# Mutations in a minibinder against a DUF3237 domain-containing protein

A tryptophan, the only helical residue in a site of strands and loops, marked the surface where a 73-residue minibinder was modelled against a DUF3237 domain-containing protein from Eubacteriales. All structures and binding outcomes here were computed, and none came from an assay.

Target sequence: MRRRARRRYTETVQNQSGGDSAVFPQQQTKEALSVQEVLTIWVDLADTYEVQGASGMARLLPFTGRAEGPDFTGVILPGGVDTQRRAPGGCLHLSARYMLEGTDSSGAACRIFVENNAVTDADGKFRKTQPAILTDSPVLAWLESARLEGTLTSREKGVVIRIFARPQP

Starting binder: MKYTLDEAIMKVLNGELSNEEFIEYLREFVRENPEAKVEVEKEEDYYILIIEYGGKKYKFKVSEEDLEIVLSD

A model of the two together, with the target as the first chain:
Amino acid sequence: MRRRARRRYTETVQNQSGGDSAVFPQQQTKEALSVQEVLTIWVDLADTYEVQGASGMARLLPFTGRAEGPDFTGVILPGGVDTQRRAPGGCLHLSARYMLEGTDSSGAACRIFVENNAVTDADGKFRKTQPAILTDSPVLAWLESARLEGTLTSREKGVVIRIFARPQP
Amino acid sequence: MKYTLDEAIMKVLNGELSNEEFIEYLREFVRENPEAKVEVEKEEDYYILIIEYGGKKYKFKVSEEDLEIVLSD
């Protein structure tokens, strides 16, 4: 059960304390507004490779898929992969790296490189991610300096990743 | 409408509109553009407001409170 593919995104790191006692115990922020979802990415997970060492666990999750947004449509090029790590007693971390290829809203062919990082929350889920984007599309170039936030939602074949642009402070 | 939807999005991203002002803009946008297709998807911890307009599909992550404002008369 611990090594089943479906559990790699939902594996709970129970041992983490809730942090310092000075932190509010409840989520009270109303900052749920991310202005626009700039990319929706349907990730299809395939094989999962996992190893447990004395210094922690590592998991490699190759994937394929497709993406779309208001200014882009395309696919994930071969080589997309999520690398997950956990130290003993620590949270599960992910770092996914992949290249999208498709067409921007001007009709031009383009590529979008995505690096997406996350740590599991108190419930042991990857709810928020920290994406970074590079692209050769002039239409999408603003994403390189935008404040980006990602979310992950489970689906039958893998996950849906949503990348949002947030207002500058 | 004082701004196009694309303009309003860039203004809130650049800090020229507050989040509250943008939510009110979306409320007015939905009311003033009945041809826009509006859908809502509920995720575990948030909502996705979907507006199809002008051949583009816009998606916004919103709280339940803000969603109620956008969809109000």

All mutations were in the binder. Each variant was built on, and compared with, the best design so far, called the parent.

## Ile9Ser and Lys57Ile

Ile9, in the first helix, packed on target Gln36, and Lys57, in the third strand, grazed target Pro70. With both mutations, predicted recognition of the target deteriorated. The binder shifted, Ser9 made a backbone-mediated hydrogen bond with Gln36, and Ile57 still grazed Pro70. The new bond may not have repaid the lost hydrophobic bulk.

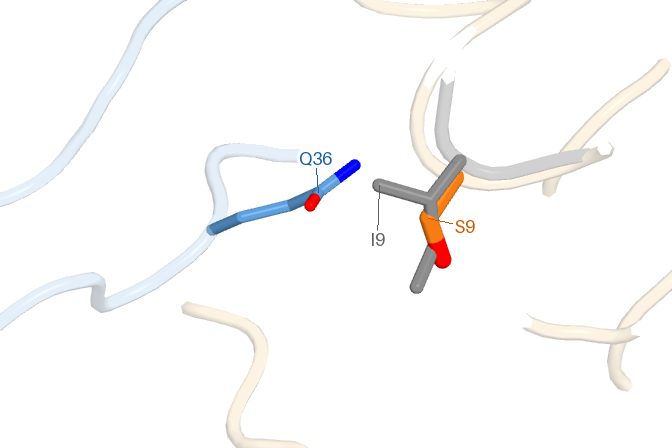
Ile9Ser beside target Gln36, with the old side chain gray, the new one orange and target residues blue. Here and below, any dashes link polar atoms that lie close in one sampled model; only those that persist from model to model count as bonds in the text.

## Leu13Tyr and Tyr46Asp

Leu13, in the first helix, packed on target Val35, Trp142, Ala165 and Arg166 and made a backbone hydrogen bond with Gln168. Loop residue Tyr46 hydrogen-bonded to target Thr151. The computed effect on binding was unfavorable. In a shifted pose, Tyr13 hydrogen-bonded to the backbone of Gln36 and Ala165 but lost Val35 and Gln168, while Asp46 held no steady contact. Binder Glu41 and Ile48 also lost target Arg162 and Phe164, respectively, and these losses probably outweighed the gains.

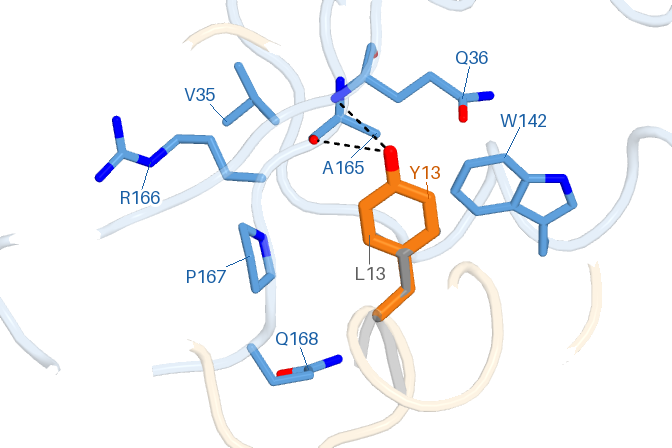
Leu13Tyr among target Val35, Gln36, Trp142 and Ala165 through Gln168.

## Leu17Ile

Loop residue Leu17 had no lasting contact with the target. Modelling Leu17Ile suggested essentially unchanged binding. The pose moved, but Ile17 also stayed clear of the target, as might be expected of a conservative swap outside the interface.

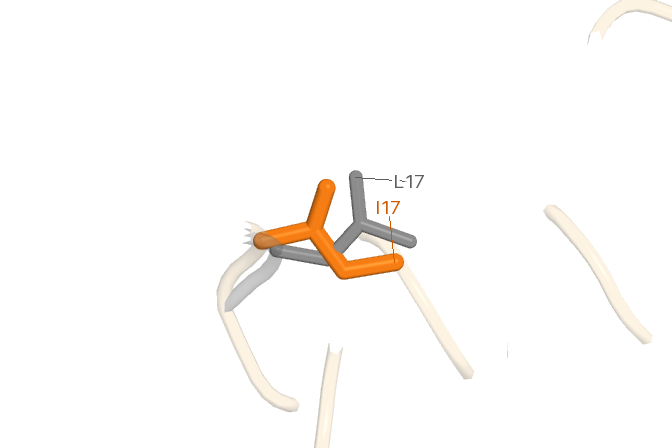
Leu17Ile, with no target residue near enough to draw.

## Glu41Thr, Asp45Val and Glu65Ser

Glu41, in the first strand, formed a salt bridge with target Arg162. Loop residue Asp45 and third-helix Glu65 brushed target Arg127 and Lys30, respectively. Predicted affinity fell sharply, and the binder could not be placed reliably. Removing three acids near basic residues plausibly cost electrostatic attraction, although their separate effects were unknown.

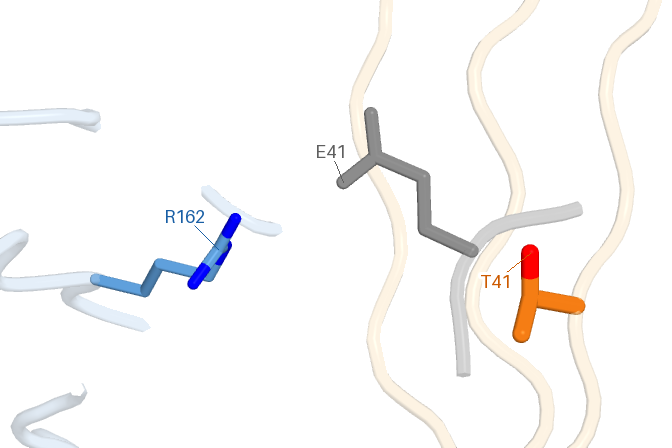
Glu41Thr near target Arg162, overlaid on the parent's pose.

## Ser63Val

Ser63, in the loop after the third strand, made no steady target contact. With valine there, predicted recognition deteriorated severely, leaving no trustworthy pose. The contacts did not explain this, but serine's hydroxyl may have supported the binder's own loop.

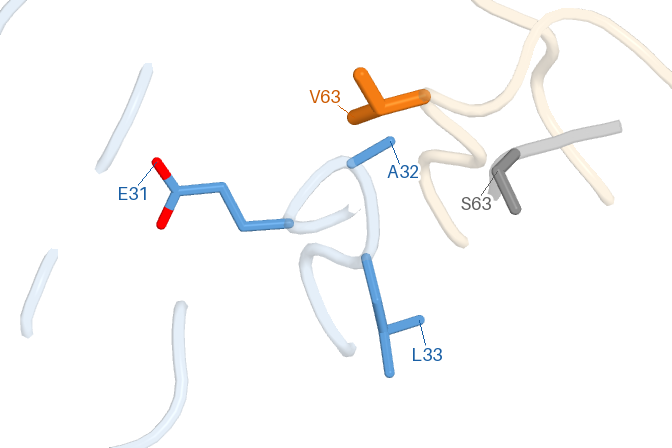
Ser63Val near target Glu31, Ala32 and Leu33, overlaid on the parent's pose.

## Asn19Thr and Val30Leu

In the second helix, Asn19 packed on target Leu33, while Val30 lay off the interface. The computed effect on binding was about neutral. Thr19 still packed on Leu33 and Leu30 stayed away, so a similarly sized residue apparently sufficed at position 19 in this parent.

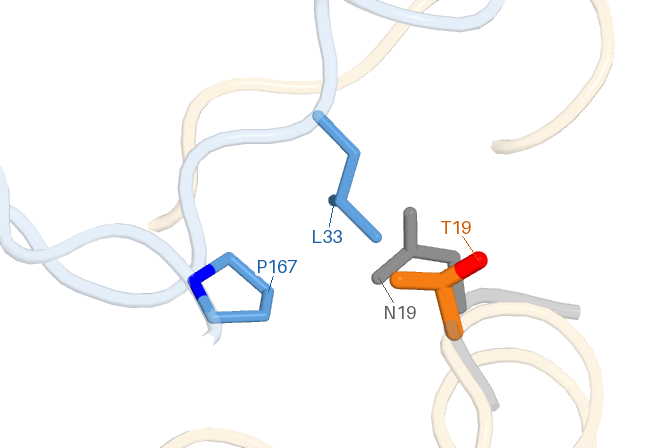
Asn19Thr with target Leu33 and Pro167.

## Lys61Gly and Ser63Thr

Lys61, in the third strand, packed on target Ser34 and Phe164 and formed a salt bridge with Glu149. Ser63 had no steady partner. Modelling suggested better binding, and this variant became the parent. Gly61 made a backbone-to-backbone hydrogen bond with Ser34 and Thr63 packed on target Glu31, although binder Ile48 left Phe164. Removing the long lysine may have let the backbones approach, while threonine kept the hydroxyl that valine lacked. Neither mutation was tested alone.

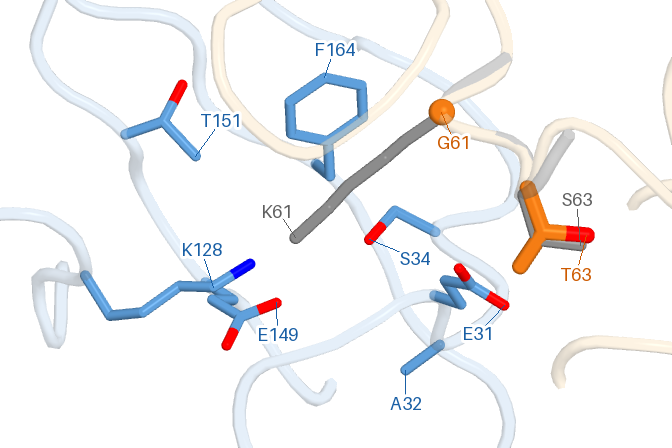
Lys61Gly and Ser63Thr with target Glu31, Ala32, Ser34, Lys128, Glu149, Thr151 and Phe164.

## Glu41Pro, Lys42Tyr and Glu44Gln

Glu41 paired with target Arg162, neighboring Lys42 had no steady partner, and loop residue Glu44 formed salt bridges with target Lys125 and Arg127. Predicted affinity went down. The binder shifted, Pro41 and Tyr42 made no lasting contact, and Gln44 only skimmed target Thr153. The lost salt bridges were a likely cause, and proline could also have distorted the strand.

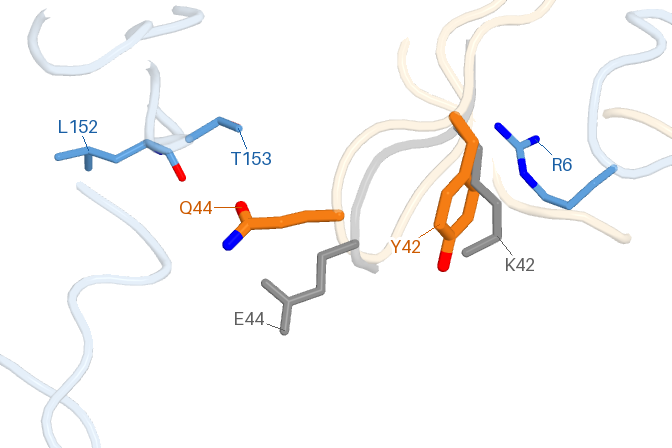
Glu44Gln and Lys42Tyr with target Arg6, Leu152 and Thr153.

## Lys56Leu and Lys57Arg

Third-strand Lys56 packed on target Pro70 and formed a salt bridge with Asp71, while Lys57 grazed Pro70. With these mutations, predicted recognition deteriorated greatly, and no dependable pose emerged. Leucine could not pair with Asp71, making it a likelier cause than the charge-preserving Lys57Arg.

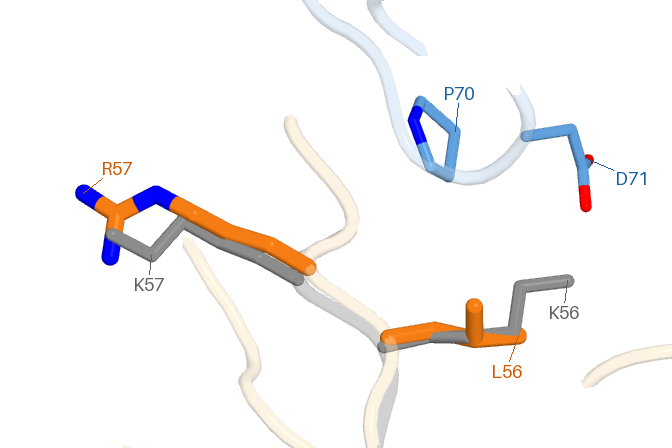
Lys56Leu and Lys57Arg near target Pro70 and Asp71, overlaid on the parent's pose.

## Ile9Lys, Glu43Asp and Phe60Tyr

Ile9 packed on target Gln36, and third-strand Phe60 on target Val35. Loop residue Glu43 hydrogen-bonded to target Thr153 and paired with Arg162. The computed effect on binding was strongly unfavorable, and the binder's position became uncertain. Added polarity at two packing positions, the shorter reach of aspartate, or both could have been responsible.

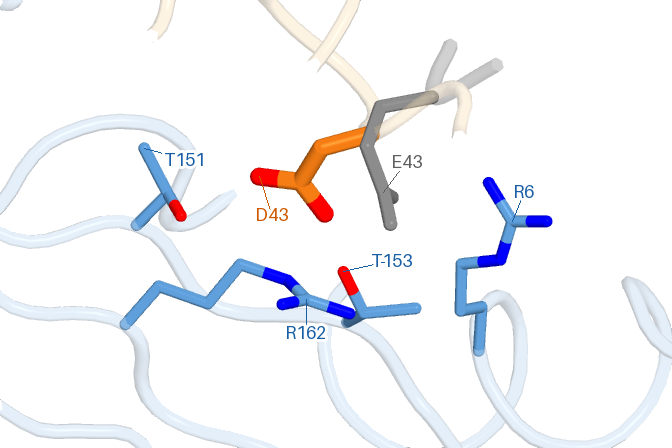
Glu43Asp near target Arg6, Thr151, Thr153 and Arg162, overlaid on the parent's pose.

## Val38Pro, Gly61Lys and Asp66Ser

Gly61 made its backbone hydrogen bond with target Ser34. First-strand Val38 and third-helix Asp66 had no steady target contacts. Modelling suggested much poorer binding, with no reliable placement. The starting design had accommodated Lys61, so its return alone seemed an incomplete explanation. Proline, which lacks a backbone NH, may have disrupted the binder's sheet.

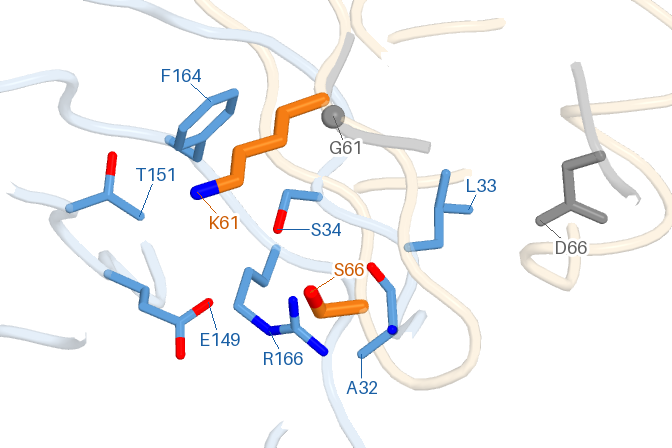
Asp66Ser and Gly61Lys near target Ala32, Leu33, Ser34, Glu149, Thr151, Phe164 and Arg166, overlaid on the parent's pose.

## Met10Arg, Asp45Ser and Lys59Arg

First-helix Met10 lay off the interface, and Asp45 paired with target Arg127. Third-strand Lys59 packed on target Glu37, shared a backbone hydrogen bond with it, and sat near the like charge of target Arg162. Predicted affinity dropped steeply. In a shifted pose, Arg59 kept those interactions, Arg10 made none, and Ser45 merely brushed target Pro25. Losing a salt bridge and making the binder more positive probably suited this arginine-bearing surface poorly.

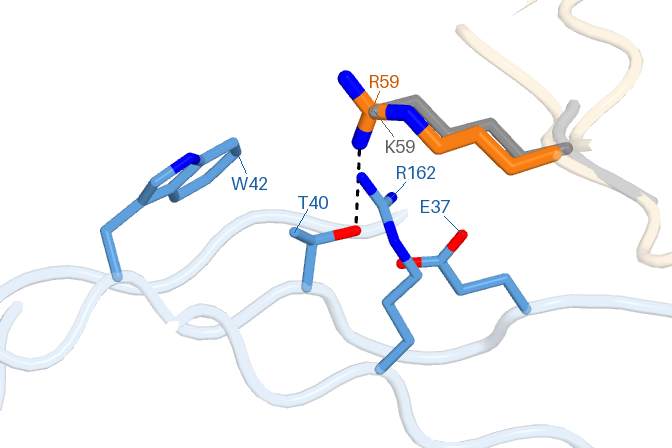
Lys59Arg with target Glu37, Thr40, Trp42 and Arg162.

## Val12Phe

Val12, in the first helix, packed on target Val35. With phenylalanine there, predicted recognition improved, and the variant became the parent. The binder shifted, with Phe12 packing on target Ala32, Ser34 and Pro167. Binder Asn19 gained hydrogen bonds to Ser34 and Phe60 reached target Gln36, while Ile9 loosened from Gln36 and Leu13 left Val35 and Arg166. The larger ring apparently bridged two target segments that valine could not span.

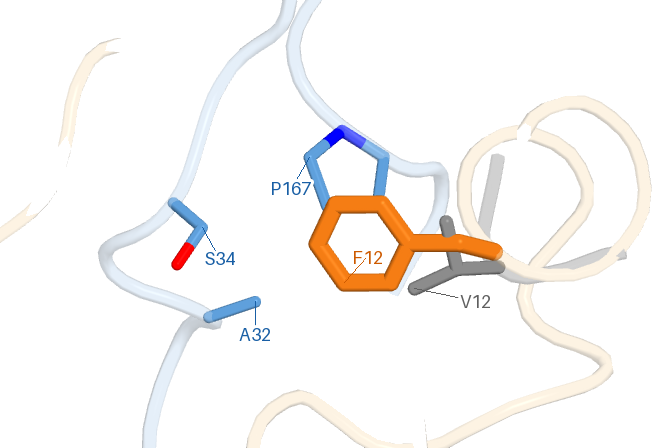
Val12Phe against target Ala32, Ser34 and Pro167.

## Ile9Leu, Glu65Gln and Glu68Asp

Ile9 now only grazed target Gln36, and third-helix Glu65 and Glu68 had no steady partners. The computed effect on binding was markedly unfavorable. The pose moved and Leu9 packed on Gln36, while Gln65 and Asp68 stayed free of the target. These contacts did not account for so large a decline.

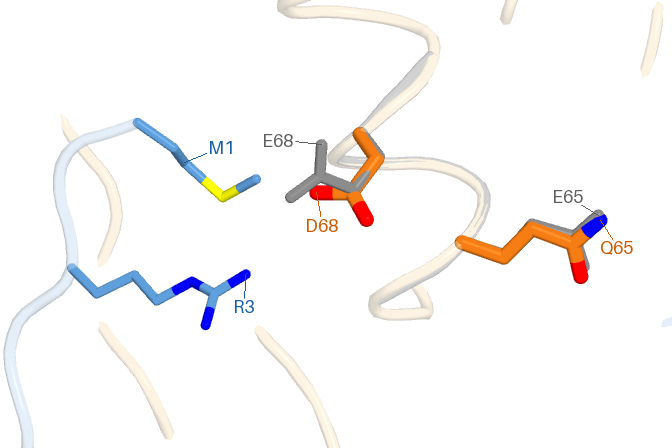
Glu68Asp and Glu65Gln with target Met1 and Arg3.

## Ile23Leu, Glu41Asp and Glu68Tyr

Second-helix Ile23 skimmed target Ser34, Glu41 paired with target Arg162, and Glu68 made no lasting contact. Modelling suggested far poorer binding. The binder shifted and Leu23 packed on target Leu33, but Asp41 and Tyr68 had no steady partners, and binder Asn19 lost its hydrogen bonds to Ser34. Aspartate may have been too short to reach Arg162, although the other mutations could have contributed.

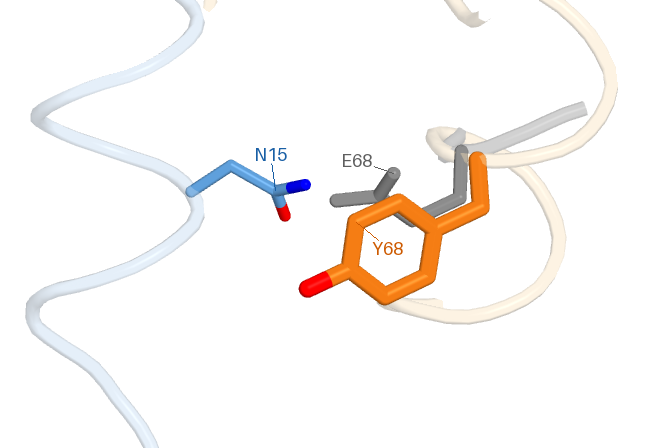
Glu68Tyr with target Asn15.

## Glu39Asp, Val40Ala and Tyr58Asn

First-strand Glu39 and Val40 had no steady target contacts, while third-strand Tyr58 packed on target Pro70. Predicted affinity rose, and this variant became the parent. Asn58 hydrogen-bonded to target Gln36, Asp39 brushed target Arg4 and Ala5, and Ala40 brushed Arg8. Binder Leu13 gained packing on Gln36, as did Lys56 on Pro70. Pairing of the asparagine and glutamine amides was a plausible benefit, but it was not tested separately.

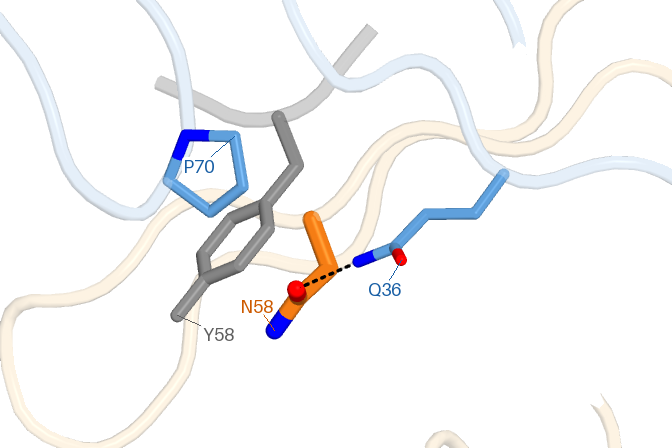
Tyr58Asn with target Gln36 and Pro70.

## Asn19Tyr and Lys59Asp

Asn19 packed on target Ala32 and hydrogen-bonded to Ser34 and to the backbone of Leu33 and Ser34. Lys59 lay against target Glu37, near Arg162. With both mutations, predicted recognition deteriorated drastically, and no convincing pose remained. Tyrosine probably could not reproduce asparagine's compact hydrogen bonding, and aspartate may have repelled Glu37 despite removing a positive charge near Arg162.

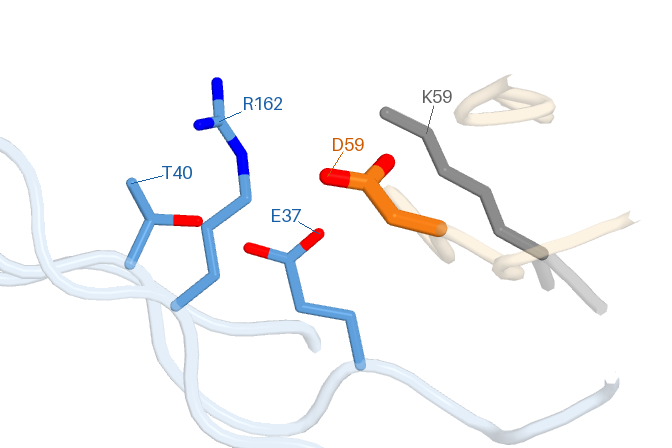
Lys59Asp near target Glu37, Thr40 and Arg162.

## The resulting design

The best design carried Val12Phe, Glu39Asp, Val40Ala, Tyr58Asn, Lys61Gly and Ser63Thr. It was predicted to bind far better than the starting binder, with a confidently modelled interface.

Final binder: MKYTLDEAIMKFLNGELSNEEFIEYLREFVRENPEAKVDAEKEEDYYILIIEYGGKKNKFGVTEEDLEIVLSD

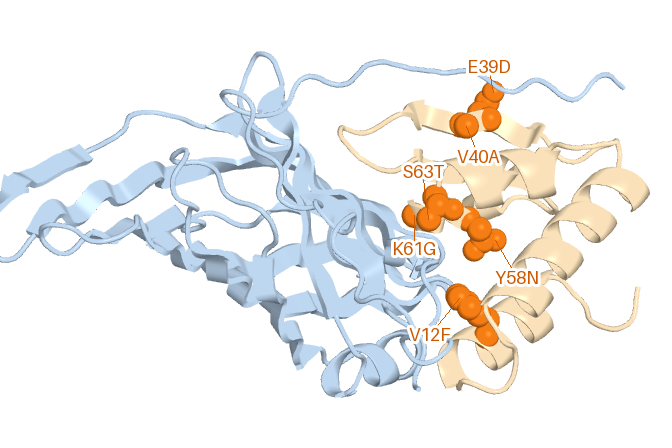
The whole final complex, with the target pale blue, the binder pale orange and side chains that differ from the start shown as orange spheres.

## What the target wanted from a binder

The predictions favored a binder strand lying along the target's strand, with backbone hydrogen bonds from Lys59 to target Glu37 and from Gly61 to target Val35. Beside these, Asn58 and Phe60 engaged target Gln36, and a hydroxyl-bearing Thr63 packed on target Leu33.

On the helices, they favored an aromatic ring at position 12 against target Ala32, Ser34 and Pro167, leucine at 13 against target Trp142 and Ala165, and a compact polar residue at 19 for target Leu33 and Ser34. Elsewhere, the preferred design had full-length glutamates at 41 and 43 for target Arg162, lysine at 56 for target Asp71, and Tyr46 and Ile48 over target Phe164, with the tyrosine also bonding to Thr151.

The predictions argued against valine at 63 and, less directly, against removing or shortening the acids facing target arginines, uncharging position 56, or putting proline in the first strand. Only Val12Phe and Ser63Val altered predicted binding as single mutations, so the other preferences rested on combined changes and modelled contacts.